The target was UPF0235 protein Pfl04_08770 from Actinomycetes, or possibly one domain of it. The site was a patch of strands and loops, with the end of a helix at its edge, and the binder was a 121-residue nanobody.

Target sequence: MFTIAVRVKPGSSRTRVGGSYPGPHGPALVVAVNAPAVDGRATEAARRAIAEALELRAGAVTLRTGAASRDKVFEVEQPPPDLAERVSRLRDPAR

Starting nanobody: EVQLVESGGGLVQPGGSLTLSCAASGFTLSNYIMAWYRQAPGKKRELVAGIDISGNTVYMDSVKGRFTISRDNAKNSVYLQMNSLRAEDTAVYYCARIDDDDDVPEITWHWGQGTLVTVSS

This is the structural model for those sequences.
């Protein structure tokens, strides 16, 4: 079982995954989505963006906590062995 | 005017210690999430440590157990105690005030000018 702390930024002009935020669940991956914070739309957009950026199947990523919060925790089913490194590269890109 | 001024950087040997300070002016520090980020040559800034309004702290994995973030509200300052320093800790360290505004992302955060920490034998 693998969890990812995420800070969601709804209403962005485009979807972007990257950067780090000092969130309540630890260093959080920043996920900007082009979806409003209404009826779970930003959450679903963030879930899909995370799966895509980490090269996971769409069904592997599920929300664990934070349905009504920008500070969310997602869970990854059957994580590949290098998932922690993939997440770290997105939080702290080498540029 | 909001200002953040870092100090305490310098040259230190591996295994050594430094204390960084960030003096804040123009705002009440205890009302904001504060963080230290660092930027090594050729890399983007990365989160090192953060402290929220309630005093809860977070750390990047590579510094846990070695670095401690703290806040002194009476002095309107935030600190980073760095112990057991390694070559990989060499970077410019920046103090940041986190502004959580949905309409203006990270570009609305306030940053200090940075203080250089060099860990070299």
């Amino acid at each position: 079982m693998f969890t990812i702390a995420v800070r969601v930024k709804p209403g962005s002009s485009r979807t972007r995954v990257g950067g780090s935020y000092p969130g309540p669940h630890g260093p959080a991956l920043v996920v900007a989505v082009n979806a409003p914070a209404v009826d779970g739309r930003a959450t679903e957009a963030a879930r899909r963006a995370i799966a895509e950026a980490l090269e996971l199947r769409a069904g592997a990523v599920t929300l664990r906590t934070g349905a009504a919060s920008r500070d969310k925790v997602f869970e990854v089913e059957q994580p590949p062995p290098d998932l922690a490194e993939r997440v770290s590269r997105l939080r702290d890109p080498a540029r | 005017e909001v200002q953040l001024v870092e100090s305490g950087g310098g040259l230190v040997q591996p295994g050594g210690s430094l204390t960084l300070s960030c003096a804040a002016s123009g705002f009440t520090l205890s009302n904001y999430i504060m963080a230290w980020y660092r930027q090594a040559p050729g890399k983007k800034r990365e989160l090192v440590a953060g402290i929220d309004i309630s005093g809860n702290t977070v750390y990047m994995d590579s510094v846990k157990g070695r670095f401690t973030i703290s806040r002194d509200n009476a002095k309107n300052s935030v600190y980073l105690q760095m112990n057991s320093l390694r070559a990989e800790d060499t970077a410019v360290y920046y103090c940041a005030r986190i502004d959580d505004d949905d309409d203006v992302p990270e570009i609305t955060w306030h940053w200090g000018q940075g203080t250089l920490v060099t860990v070299s034998s």

All structures and changes in binding described here were predicted, and none was measured. Numbering runs sequentially along each chain, with no antibody scheme.

At the start, the binder's Leu47 (framework), Val58 (CDR2) and Ile98 (CDR3) gathered around target Pro22, while framework Tyr37 hydrogen-bonded to the backbone of target Ser20. Each design was made from the best one so far, which I call the reference, and compared with it.

The first design changed aspartate 100 to tyrosine in CDR3. The aspartate had formed salt bridges with target Arg7 and Arg70. Predicted binding went up sharply, and this became the reference. Tyr100 hydrogen-bonded to target Arg7 and lay against Arg7, Lys9 and Tyr21. The pose also shifted, bringing binder Ile33 onto target Tyr21 and Pro22, and binder Tyr37 onto target Pro93. The broader packing probably outweighed the aspartate's salt bridges.

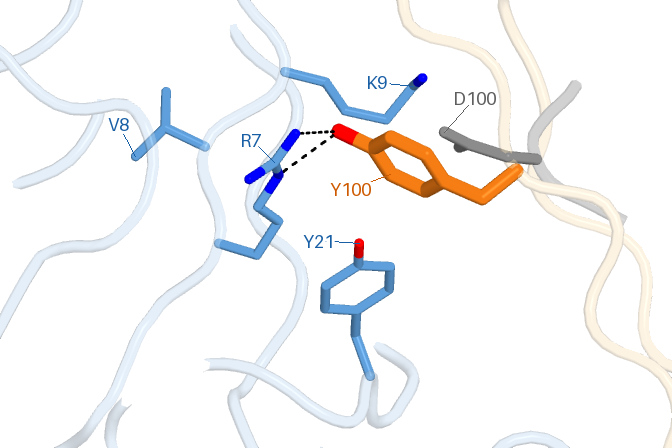
Aspartate 100 to tyrosine near target Arg7, Lys9 and Tyr21, with the old binder laid onto the new pose, the old side chain gray, the new one orange and target residues blue. In every panel, a dashed line is a polar contact in that particular model; the text counts only contacts that most of the models share.

Next came valine 104 to tyrosine, glutamate 106 to aspartate and isoleucine 107 to leucine, all in CDR3. Val104 had a backbone hydrogen bond to target Lys9, Glu106 paired with target Arg16, and Ile107 rested on target Lys9 and Val30. Relative to the reference, the set seemed to strongly disfavor complex formation in the prediction. No reliable pose emerged, and I could not separate the effects of added bulk, a shorter acid and altered branching.

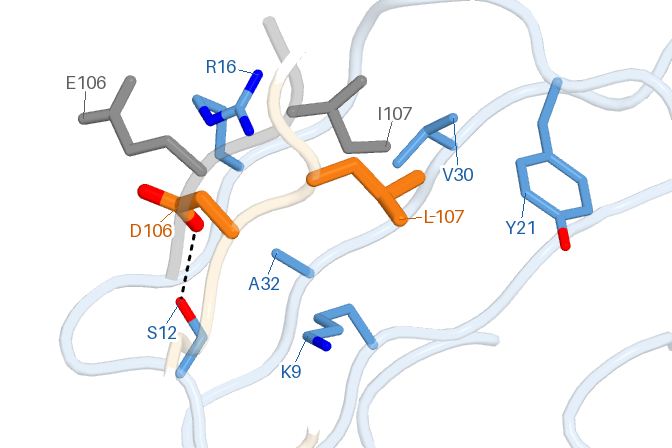
Isoleucine 107 to leucine and glutamate 106 to aspartate, with target Lys9, Ser12, Arg16 and Val30.

Tyrosine 100 to lysine replaced the ring lying against target Arg7, Lys9 and Tyr21. Predicted affinity was greatly reduced, and Tyr100 stayed. The binder could not be placed with confidence. A likely reason is that lysine brought a positive charge to an already basic patch.

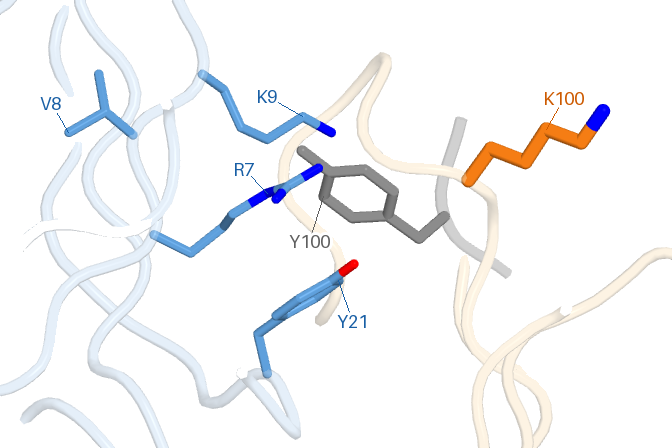
Tyrosine 100 to lysine, with target Arg7, Val8, Lys9 and Tyr21.

In CDR2, tyrosine 59 to phenylalanine took the hydroxyl off a residue that only grazed target Gly26 and Pro27. The change was about neutral for computed binding and was not kept. Phe59 still brushed Pro27, and the hydroxyl had apparently contributed little.

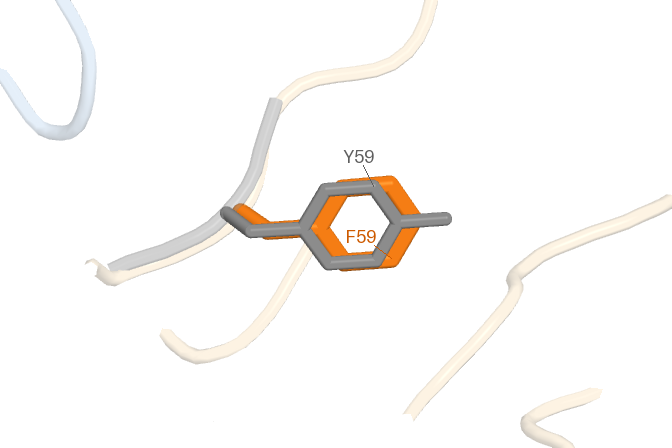
Tyrosine 59 to phenylalanine, with no target residue near enough to draw.

Isoleucine 33 to valine in CDR1 was paired with proline 105 to aspartate in CDR3. Ile33 had leaned on target Tyr21 and Pro22, while Pro105 scarcely reached target Lys9. Modelled binding went up, and both mutations entered the reference.

Val33 kept only the Pro22 contact. Asp105 made a backbone hydrogen bond to target Ser12 and settled against Ser13, bonding to its backbone and side chain. Elsewhere, binder Trp109 gained contact with target Val30, while binder Asp102 lost its salt bridge to target Arg7. The new bonds to the serine loop could explain the gain, though this design alone could not apportion the credit.

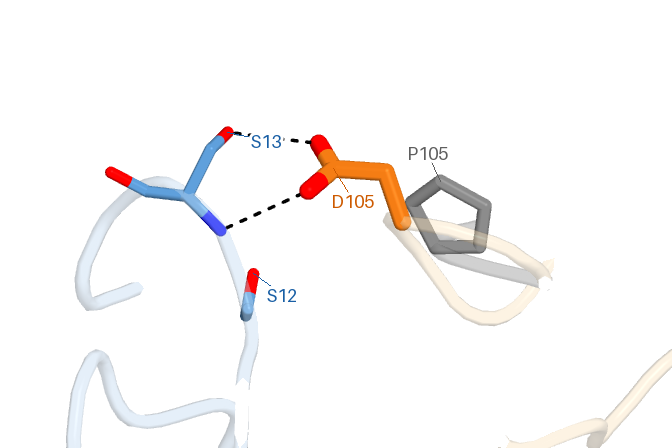
Proline 105 to aspartate, with target Ser12 and Ser13.

Aspartate 105 to glutamine then put a longer, neutral side chain in place of the one bonded to target Ser13. Relative to the reference, it seemed to leave predicted complex formation essentially unaffected, and Asp105 stayed. Gln105 kept the backbone bond to target Ser12. The Ser13 contacts disappeared, as did the salt bridge from binder Glu106 to target Arg16, so these appeared dispensable.

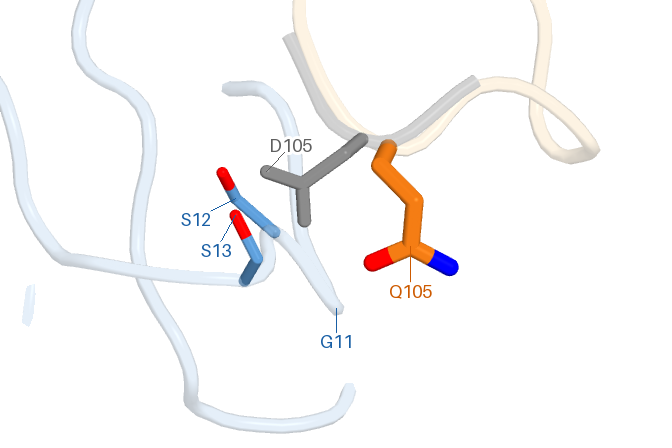
Aspartate 105 to glutamine, with target Gly11, Ser12 and Ser13.

Aspartate 105 to serine shortened that same residue beside target Ser12 and Ser13. Expected affinity was about unchanged, and the reference was retained. Again only the backbone bond to Ser12 survived at this position, while binder Arg45 gained a backbone bond to target Asp92 and binder Tyr100 packed against target Val8. I inferred that the backbone mattered more here than the side chain.

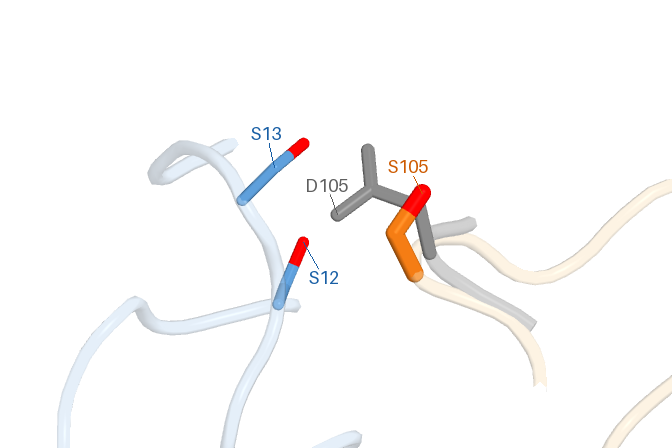
Aspartate 105 to serine, with target Ser12 and Ser13.

Another design combined glycine 50 to methionine and valine 58 to leucine in CDR2 with tryptophan 109 to valine in CDR3. Gly50 had just reached target Pro22, and Val58 sat on Pro22 and Gly26. Trp109 covered target Gly19, Val30 and Pro93 and hydrogen-bonded to the Ser20 backbone. The combination hurt predicted binding badly and gave no trustworthy pose. Valine can supply neither the indole's broad surface nor its hydrogen bond, but crowding around Pro22 was also possible.

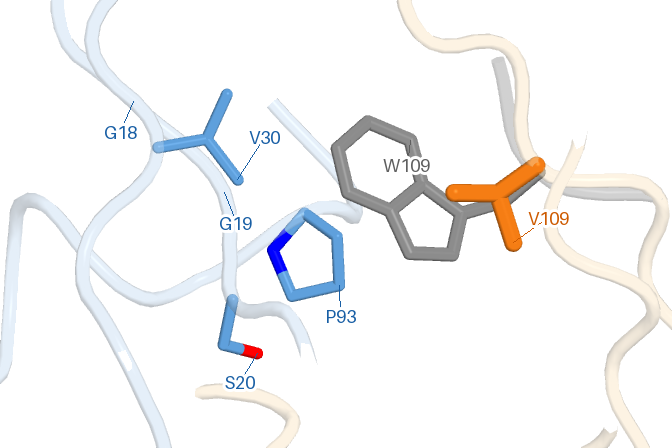
Tryptophan 109 to valine, laid onto the earlier pose, with target Gly19, Ser20, Val30 and Pro93.

Tyrosine 59 to valine came with aspartate 101 to lysine in CDR3. The old residues made only glancing contact with target Pro27 and Lys9, respectively. Computed binding went down steeply, and the pair was dropped. The new residues were just as peripheral, and binder Leu47 lost contact with target Ser20, which hardly explains so large a fall. Repulsion near Lys9 or weaker support for CDR2 may have contributed.

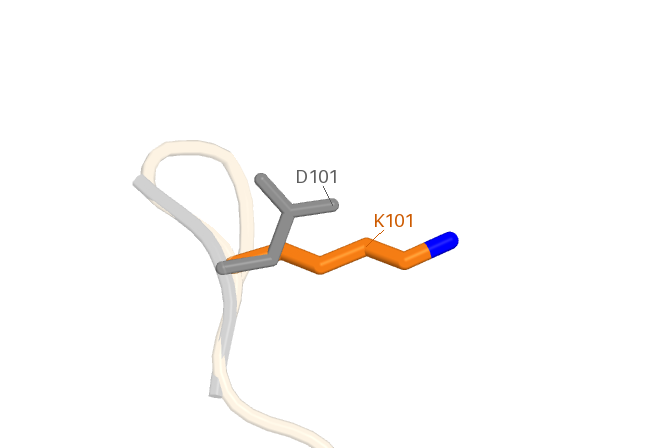
Aspartate 101 to lysine, with no target residue within drawing range.

The following design changed isoleucine 98 to valine, tyrosine 100 to alanine and aspartate 101 to glutamine. Ile98 had touched target Tyr21 and Pro22. Tyr100 lay against target Arg7, Lys9, Tyr21 and Arg70 and bonded to the Val8 backbone, while Asp101 skimmed Lys9. Relative to the reference, the trio was predicted to favor complex formation, and all three were carried forward.

Val98 and Ala100 both contacted target Tyr21, and Gln101 stayed marginal. Binder Glu106 left target Arg16 for Arg14, and binder Leu47 came off target Ser20. The contacts did not readily explain the gain, though smaller side chains and one less charge may have let CDR3 settle better. In this company, the ring at 100 was evidently unnecessary.

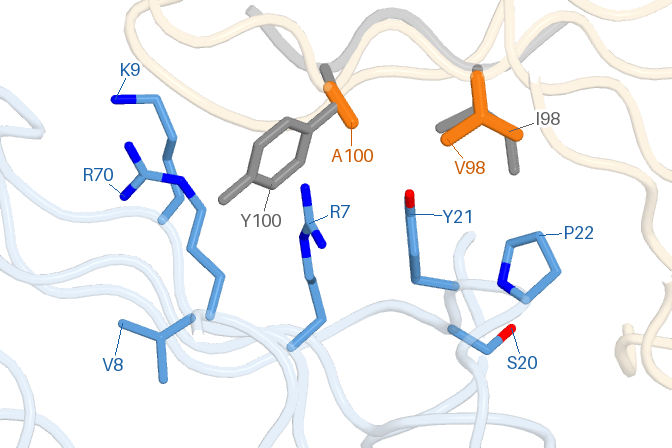
Tyrosine 100 to alanine and isoleucine 98 to valine, with target Arg7, Lys9, Tyr21, Pro22 and Arg70.

Isoleucine 107 to asparagine put a polar amide where the binder had rested on target Lys9 and Val30. Predicted affinity was sharply reduced, with no dependable pose, and Ile107 stayed. Val30 and the hydrocarbon stem of Lys9 offer a greasy surface, so asparagine would probably have had to shed its water without finding hydrogen-bond partners.

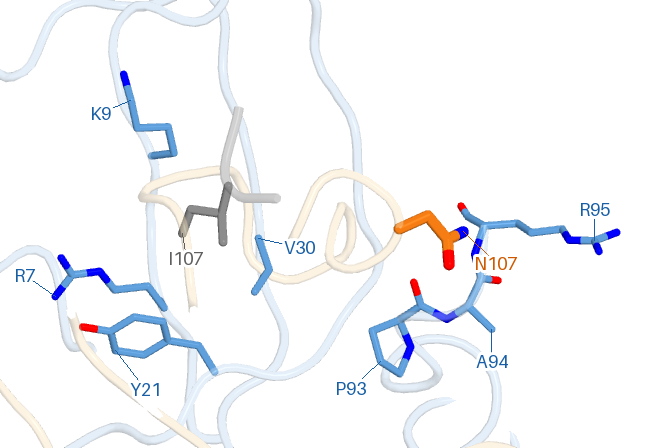
Isoleucine 107 to asparagine, laid onto the earlier pose, with target Lys9, Tyr21, Val30 and Pro93.

Alanine 100 to isoleucine was then tried with valine 104 to glutamate. Ala100 had rested on target Tyr21, and Val104 held target Lys9 through a backbone bond. The pair hurt modelled binding, so the reference stood. Ile100 added contact with target Arg7, Glu104 kept the backbone bond, and binder Leu47 regained target Ser20. However, binder Asp105, Glu106 and Ile107 lost packing against target Ser13, Arg14 and Lys9, respectively. Either mutation could have nudged that stretch of CDR3 away.

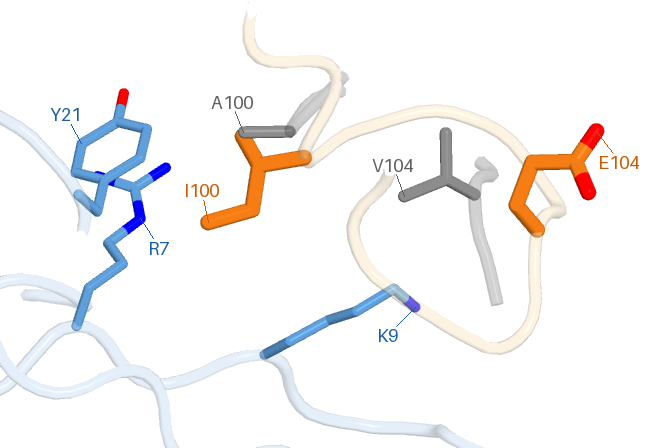
Alanine 100 to isoleucine and valine 104 to glutamate, with target Arg7, Lys9 and Tyr21.

Glycine 50 to arginine, alanine 100 to valine and valine 104 to tyrosine went in together. Gly50 had been at the fringe of target Pro22, Ala100 against target Tyr21, and Val104 backbone-bonded to target Lys9. Expected binding went down a long way, and no convincing pose was found. All three mutations added bulk, so crowding was plausible. Tyr104 had now appeared in two designs that fared badly, though never alone.

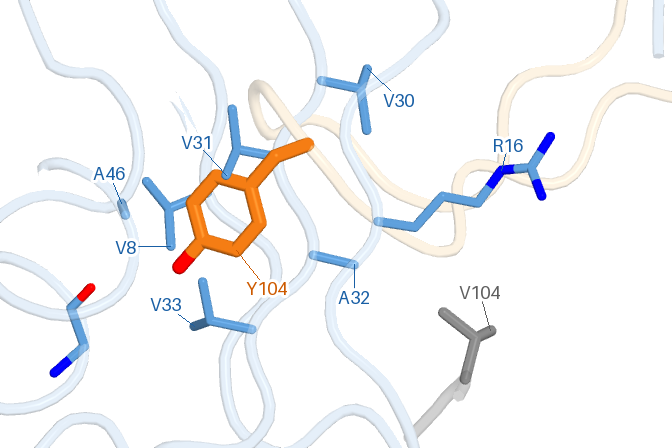
Valine 104 to tyrosine, laid onto the earlier pose, with target Val8, Arg16, Val30 and Ala32.

Aspartate 105 to proline restored the starting residue at the position bonded to target Ser12 and Ser13. Relative to the reference, it was predicted to strongly disfavor complex formation, and the pose became uncertain. Proline has no backbone NH and restricts a loop's shape. It probably prevented the backbone bond to Ser12 that aspartate, glutamine and serine had all made.

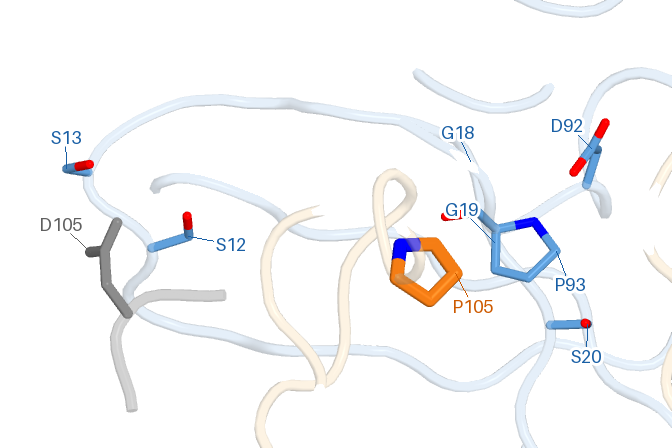
Aspartate 105 to proline, laid onto the earlier pose, with target Ser12 and Ser13.

Valine 33 to leucine lengthened the CDR1 residue that sat on target Pro22. Computed affinity was much reduced, and Val33 stayed. Leu33 reached both Tyr21 and Pro22 on the target, and binder Ile107 also met Tyr21, but binder Leu47 lost Tyr21 and binder Glu106 lost its packing against target Arg14. Leucine's shape may have disturbed its neighbors' fit. Isoleucine had reached the same two residues in earlier references, so branching could have mattered as much as size.

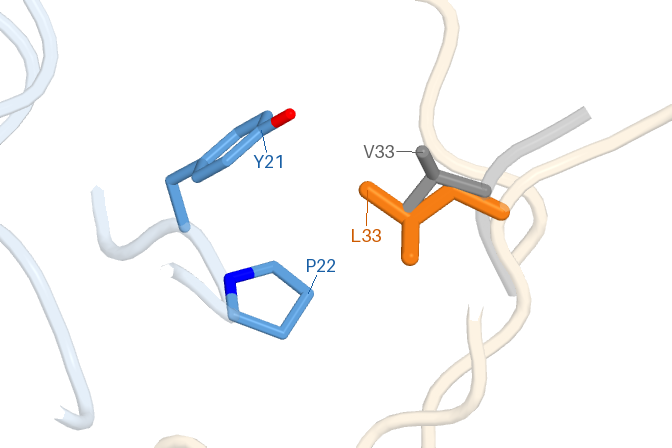
Valine 33 to leucine, with target Tyr21 and Pro22.

Alanine 100 to methionine was combined with glutamate 106 to aspartate and isoleucine 107 to leucine. Ala100 had touched target Tyr21, Glu106 formed a salt bridge with target Arg14, and Ile107 spanned target Lys9 and Val30. The set hurt predicted binding severely. Met100 spread over target Arg7, Lys9 and Tyr21, but Asp106 traded Arg14 for a hydrogen bond to target Ser12, and Leu107 kept only Val30. Binder Lys44 also came off target Arg89. I suspected the mutations at 106 and 107, shared with an earlier poor design, though neither was isolated.

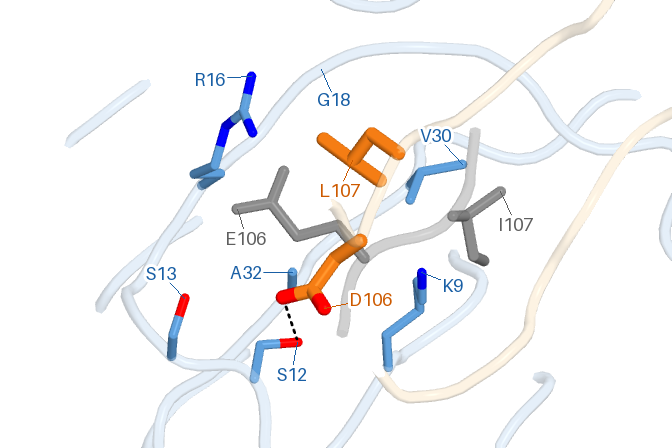
Glutamate 106 to aspartate and isoleucine 107 to leucine, with target Lys9, Ser12, Arg16 and Val30.

Valine 98 to aspartate placed an acid where the binder had leaned on target Tyr21. Modelled binding went down heavily, and no credible pose remained. Isoleucine and valine had both served here, so the likely cost was burying a charge against the aromatic ring.

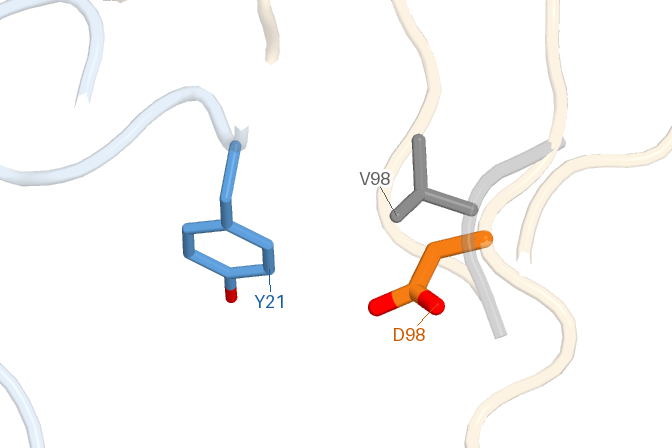
Valine 98 to aspartate, laid onto the earlier pose, with target Tyr21.

The best design overall carried isoleucine 33 to valine, isoleucine 98 to valine, aspartate 100 to alanine, aspartate 101 to glutamine and proline 105 to aspartate. It was predicted to bind far better than the start, with a confidently modelled interface.

Final nanobody: EVQLVESGGGLVQPGGSLTLSCAASGFTLSNYVMAWYRQAPGKKRELVAGIDISGNTVYMDSVKGRFTISRDNAKNSVYLQMNSLRAEDTAVYYCARVDAQDDVDEITWHWGQGTLVTVSS

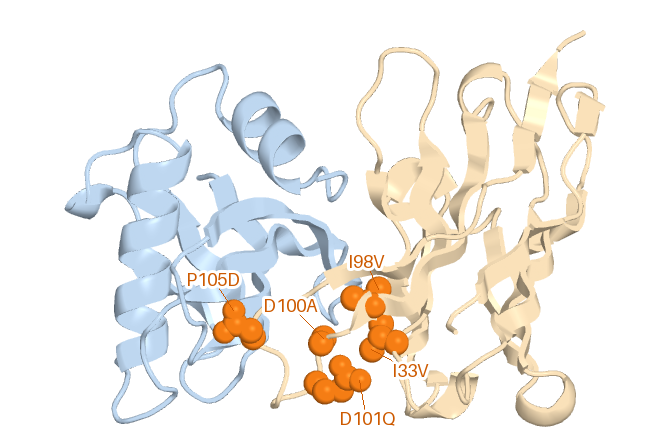
The whole final complex, with the target pale blue, the binder pale orange and the side chains that differ from the start as orange spheres.

The predictions favored a snug nonpolar cradle for target Tyr21 and Pro22, built from binder Val33, Leu47, Val58, Val98 and Ala100. Beside it, they favored Ile107 across target Lys9 and Val30, with Trp109 and Tyr37 covering target Pro93 and bonding to the Ser20 backbone. Binder positions 104 and 105 held target Lys9 and Ser12 through backbone bonds, and aspartate, glutamine or serine all served at 105. Binder Asp102 and Glu106 supplied acids for target Arg70 and Arg14.

The single mutations that the predictions argued against were leucine at 33, aspartate at 98, lysine at 100, proline at 105 and asparagine at 107. Bulk at 50 or 104, lysine at 101, a shorter acid at 106 and loss of Trp109 also looked risky, though they were tried only in combinations.